# Nanobody edits at a helical surface of a DUF1232 protein

The target was a DUF1232 domain-containing protein from the FCB group of bacteria.

Target sequence: MRRSGSTMRRRLVRIFDRGRETIDQEGIRSALHRAGRTIGELERKGIPDVLRKIWEDVRDMYALLRDSLAGRYSVPFRTIAAIAVTLLYLANPLDLIPDFIPGVGYIDDVFIVTLCLRFIATDLQAYRRWRSKQEGAEGS

Starting nanobody (VHH) sequence: DVQLVESGGGLVQPGGSLRLSCAASESIDDIDPLAWYRQGPGEQRELVAVILIYDITFYADSVKGRFTISRDNAKNMVYLLMSNLRPEDTAVYYCNRYGEDPWGQGTQVTVSS

A model of the two together, with the target as the first chain:
């Protein structure tokens, strides 16, 4: 294992791709639980500045995962897996930056969220539209 | 397969400014981290600045408040505006996709009184 033998970018892409290809139902449920704790903690303590611009996206990914597991909304498993891996990484980030610069762990977080956002773009957009209708509709 | 070519380096006095440029051979619209690194004499290459989605930026503590990373996706350009330069900023500066091989030739910045 090495940091100098492969790029940080390629390692994060590999983590995302392999994670979403191998994650099982227990990992997905763990992602929901751990992400809920981490999101709650950051919202109480204050969201780091670098995460602020993507925070709505993170919450929407969490909400989509939660609604999907609760049976309220349906998306392909590939979308569930991508979100779960991303949220697990956010809840337990690894320092993959070879220089050990303070604060660089959030770079990895922003990047893996970016990979997920691009991968799930269509499904996330559809989910946001669906959720907006639910909020605007009177009781069914 | 994106090639990144650095330019804009030079000799500057302490307190001076320089803007480094990085020309990309292809579109950088779907960007992954784009970054500036530097390598001083006898030192390991170190991360200086990163730009991510929504123009989220990160800076090494040693340059925070003095350097600004930016990009122009329409021109396929990444920039590093360096202000209040110090002798310890002397290095070869590299533009890179967050550590991805291969590296360009870099551009030399020399801060000397």

The binding site was largely helical. Its nonpolar residues included M8, I107, V110 and F111, and its charged residues included R9, R10, K53, D57 and R118. Residues are numbered sequentially along each chain, without an antibody numbering scheme.

Each variant was made from the best design so far, the incumbent, and compared with it. All structures and changes in binding described here were computed, and none was measured.

## CDR1 and CDR2 along the target's C-terminal helix

The first variant combined I31->Y in CDR1 with L52->I in CDR2. Binder I31 had only grazed target R118, while L52 had rested on target V110 and F111. The variant ranked higher and became the incumbent. Y31 lay against target T114, L117 and R118, and I52 kept target V110 but exchanged F111 for T114. Binder D29 also gained a salt bridge to target R118, as binder D30 lost a backbone hydrogen bond to it. The broad tyrosine ring plausibly covered the helix better, although neither edit was tested alone.

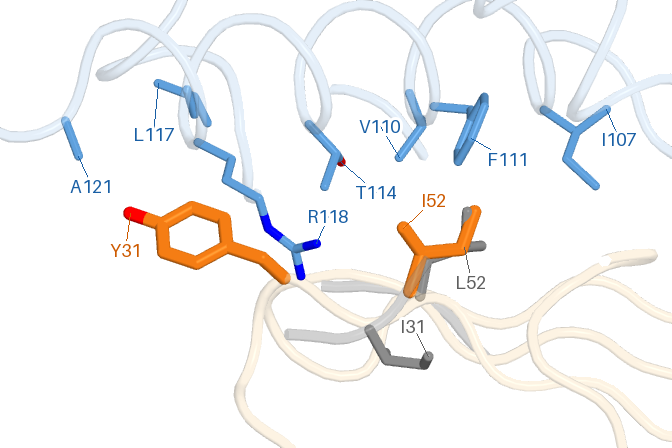
I31->Y and L52->I beside target V110, F111, T114, L117 and R118, with old side chains in gray, new ones in orange and target residues in blue. These views use one predicted model apiece and draw its polar contacts as dashes; the text follows the consensus of the predictions, so the two can differ.

Binder position 52 changed again with I52->M, replacing an isoleucine that had touched target V110 and T114. Predicted affinity increased, and the edit was carried forward. M52 reached target I107, V110 and F111, although some contacts elsewhere were lost, including a salt bridge from binder D101 to target R10. Methionine is longer than isoleucine and unbranched, which probably let it follow this hydrophobic surface more closely.

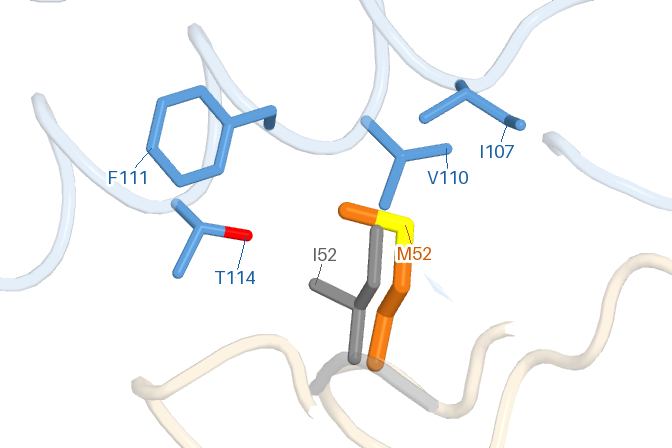
I52->M with target I107, V110, F111 and T114.

## CDR3 and the tip of CDR2

In CDR3, G99->R replaced a glycine whose backbone had hydrogen bonded to that of target S6. The edit was predicted to be tolerated without advantage, so the incumbent stayed. R99 contacted target M8 and R9 and formed a salt bridge with target D108. Meanwhile, binder D32 lost its salt bridge to target R118, and M52 lost contact with target F111. These gains and losses may have cancelled.

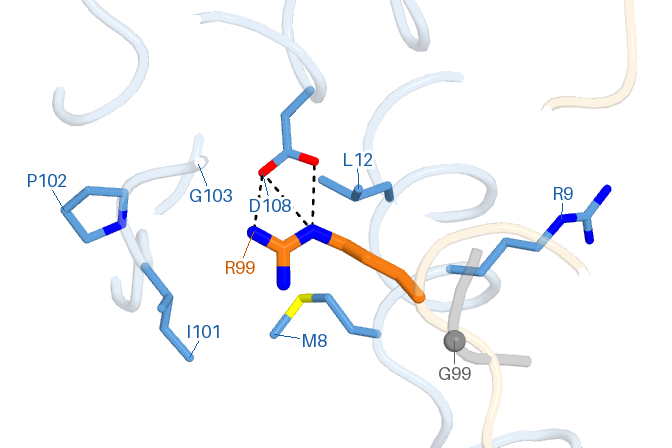
G99->R near target M8, R9 and D108, with the old binder laid onto the new pose.

Y54->Q and D55->S were made together in CDR2. Binder Y54 had lain against target K53, I54 and D57 and hydrogen bonded to D57, whereas D55 had only brushed target K53. The variant ranked far lower and was discarded. It could not be placed reliably on the target, so its contacts were unknown. Loss of the tyrosine, which supplied both packing and a polar bond, was the likelier cause, but the two edits were not separated.

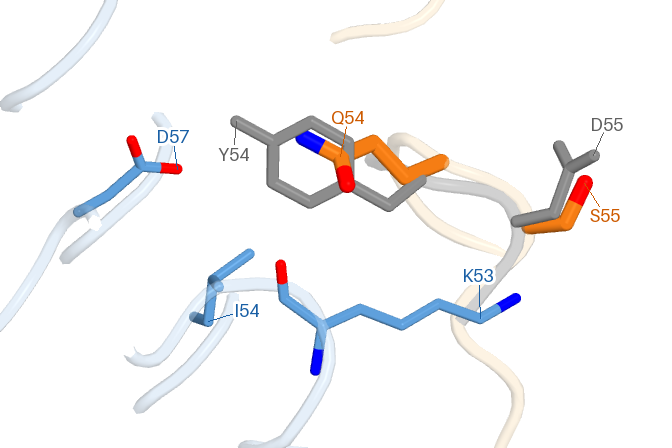
Y54->Q and D55->S with target K53, I54 and D57.

Y98->W enlarged a CDR3 aromatic residue that had contacted target M8 and I107. This variant outperformed the incumbent in silico and replaced it. W98 retained both partners and added target R9 and F111. Binder V50 and F58 also gained contacts with target I107 and V110, respectively. The larger indole ring appeared better able to span the target's N-terminal segment and its hydrophobic helix face.

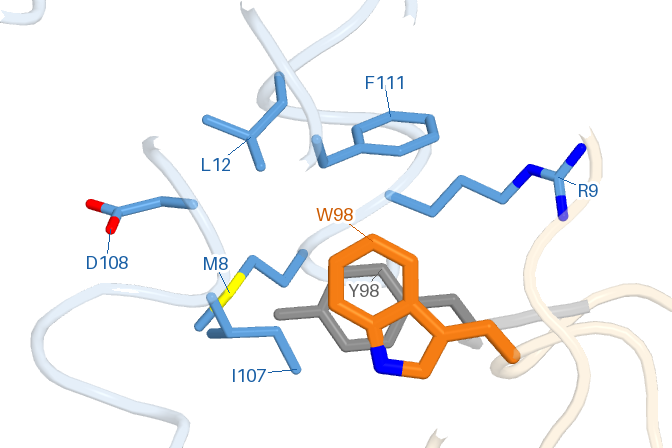
Y98->W among target M8, R9, I107 and F111.

## Around target I107, V110 and F111

The next variant paired Y31->L with F58->Q. Binder Y31 had covered target T114, L117 and R118, and F58 in CDR2 had contacted target V50, Y106, I107 and V110. Predicted affinity decreased, and neither edit was kept. L31 no longer reached target L117, and Q58 retained only target V50. Both positions had lost an aromatic ring and some hydrophobic contact, so either could have contributed.

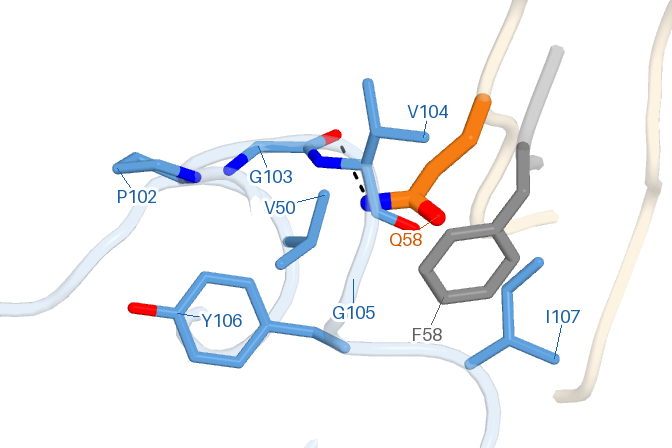
F58->Q with target V50, Y106 and I107.

P33->Y replaced a compact CDR1 residue that had sat against target F111. The edit was predicted to be severely damaging and was rejected. Y33 nevertheless touched target V110 and F111 and hydrogen bonded to the backbone of target I107 and F111. However, binder V50 lost target I107, M52 lost target F111, and D32 lost a salt bridge to target R9. The bulky ring may have displaced its neighbours, and removing proline may also have altered the loop's shape.

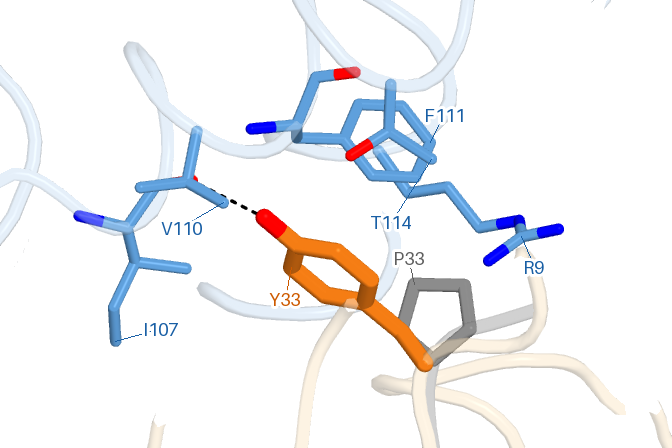
P33->Y with target R9, I107, V110 and F111.

W98->Y and D101->G were then combined in CDR3. Binder W98 had contacted target M8, R9, I107 and F111, and D101 had formed a salt bridge with target R10 in this incumbent. The variant underperformed in silico and was dropped. Y98 kept only target I107, while G101 made marginal contact with target R3. This agreed with the earlier preference for tryptophan, although the lost salt bridge may have added to the cost.

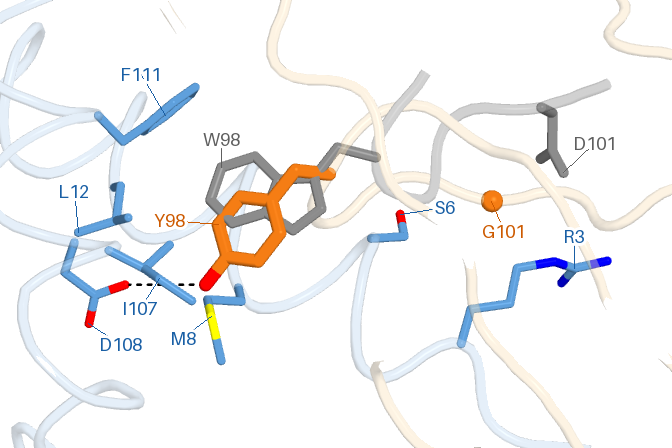
W98->Y and D101->G with target R3, M8, I107 and F111.

## CDR1 and CDR2 from target V104 to R118

Another variant joined I53->L with Y59->E in CDR2. Binder I53 had rested on target T114, and Y59 had made no persistent target contact. The ranking was essentially unchanged, and the incumbent was retained. L53 only skimmed target T114 and L117, as E59 did target V104. Neither position seemed to contribute much through these side chains, unless opposing effects had masked each other.

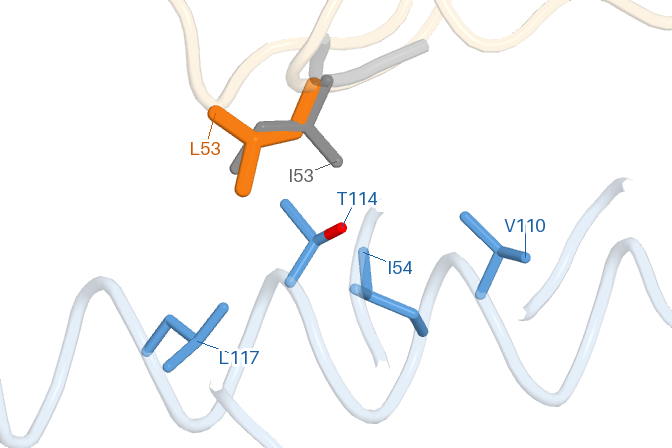
I53->L with target I54, V110, T114 and L117.

Y31->P exchanged the CDR1 tyrosine that had lain across target T114, L117 and R118. The variant ranked lower and was not adopted. P31 touched only target R118. Binder I53 lost target T114, and the salt bridge to target R118 passed from binder D29 to D32. As with leucine, a smaller side chain covered less of the helix, which probably mattered; proline may also have constrained the backbone unfavourably.

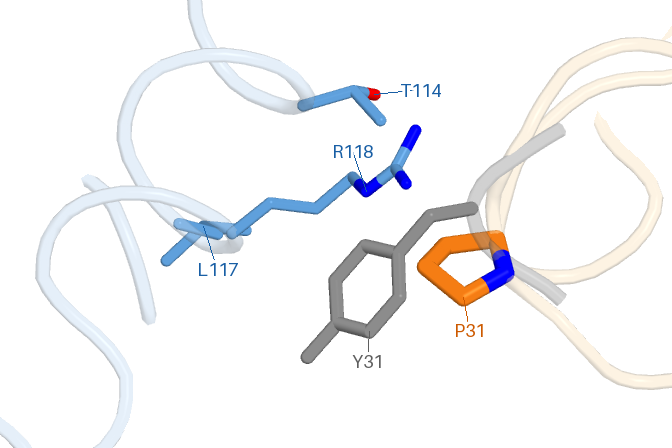
Y31->P beside target T114, L117 and R118.

V50->I added a carbon to a binder CDR2 side chain that had contacted target I107. The edit was predicted to be neutral, and valine stayed. Despite its size, I50 touched target I107 only lightly, suggesting that the extra bulk found no useful space to fill.

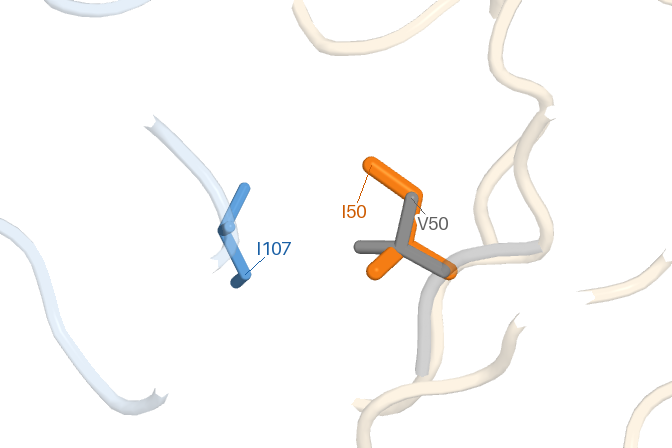
Binder V50->I beside target I107.

In CDR1, D29->S replaced an aspartate that had formed a salt bridge with target R118. Predicted affinity remained about the same, leaving the incumbent in place. S29 scarcely reached that arginine, but binder D32 formed a salt bridge with it. One nearby acidic residue could apparently stand in for the other.

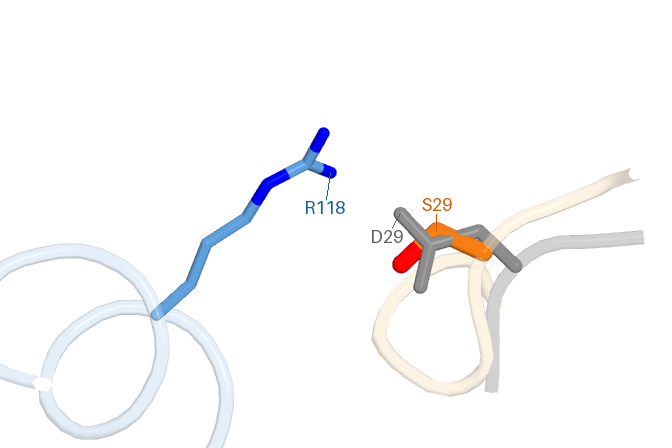
D29->S beside target R118.

## Near target R9 and R118

G99->R was tried again, now next to W98, where the binder's glycine had made only faint contact with target T7 and R10. This time the variant underperformed in silico, and glycine was kept. R99 lay close to the likewise positive target R118, without the earlier salt bridge to target D108, and binder Y54 lost a backbone hydrogen bond to target K53. Charge repulsion was a plausible cause. The two results suggested that the effect of this arginine depended on the residue beside it.

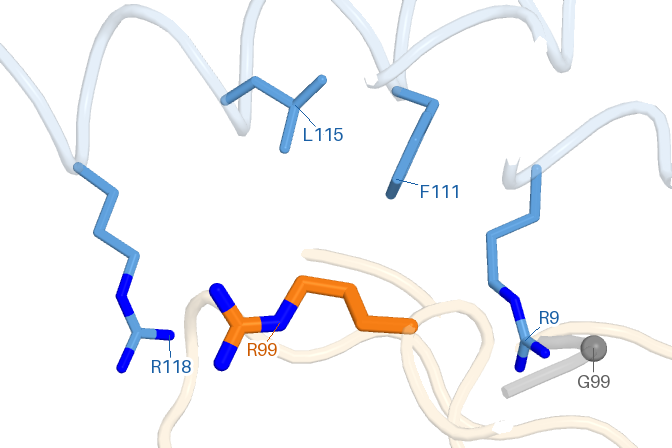
G99->R near target R9, F111 and R118, with the old binder laid onto the new pose.

Y31->R was combined with P33->Y in CDR1. Binder Y31 had contacted target T114, L117 and R118, and P33 had touched target F111. Predicted affinity decreased sharply, and the pair was rejected. R31 lost target L117 and brought positive charge near target R118, despite a backbone hydrogen bond to it. Y33 again bonded to the target backbone while binder M52 lost target F111. Because P33->Y alone had produced a large decline, the share due to R31 could not be judged.

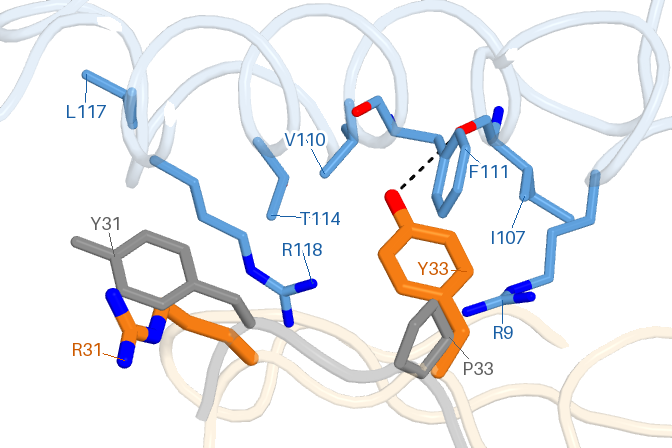
Y31->R and P33->Y with target I107, F111, T114, L117 and R118.

W98->D placed an acidic residue where the CDR3 tryptophan had contacted target M8, R9, I107 and F111. The variant ranked far lower and was discarded. D98 formed a salt bridge with target R9 but lost the other partners, and binder M52 lost target I107. A charge pair apparently could not replace the broad nonpolar contact of the ring.

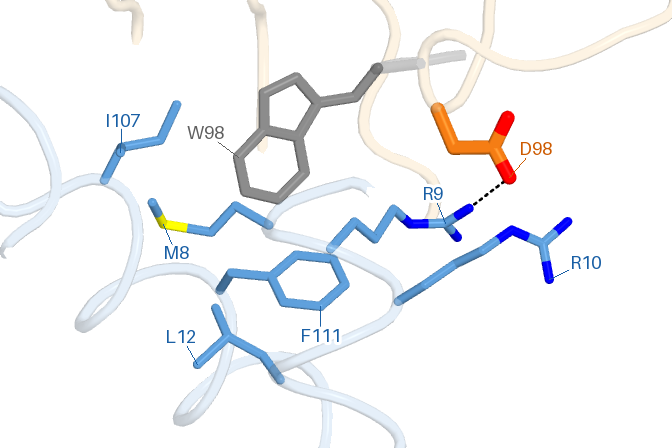
W98->D among target M8, R9, I107 and F111.

## The interface as a whole

The best design carried I31->Y, L52->M (by way of isoleucine) and Y98->W. It ranked far higher than the starting nanobody, and its interface was predicted with confidence.

Final sequence: DVQLVESGGGLVQPGGSLRLSCAASESIDDYDPLAWYRQGPGEQRELVAVIMIYDITFYADSVKGRFTISRDNAKNMVYLLMSNLRPEDTAVYYCNRWGEDPWGQGTQVTVSS

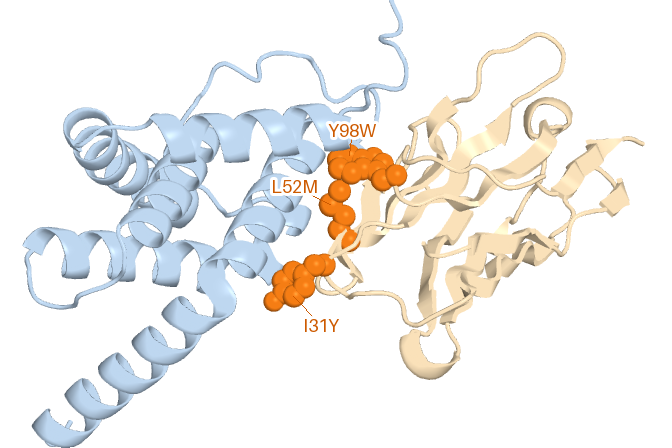
The final complex, with the target in pale blue, the binder in pale orange and side chains that differ from the start as orange spheres.

The predictions favoured broad coverage of the target's hydrophobic face at I107, V110 and F111. The clearest preferences were for tryptophan at binder position 98, which also reached target M8 and R9, and flexible methionine at 52. Tyrosine suited binder position 31, extending coverage to target T114, L117 and R118, while compact proline suited 33. Keeping the binder's aromatic Y54 and F58 was also favoured, though that evidence came from paired edits.

Acidic binder residues complemented target R9, R10 and R118, but the salt bridge from D29 was dispensable with D32 nearby. The edits tried at binder positions 50, 53 and 59 made little difference. The predictions argued against a bulky ring at 33, smaller side chains in place of the interface aromatics, and positive charge near target R118. New hydrogen bonds or salt bridges brought no predicted gain when they came at the expense of the central hydrophobic packing.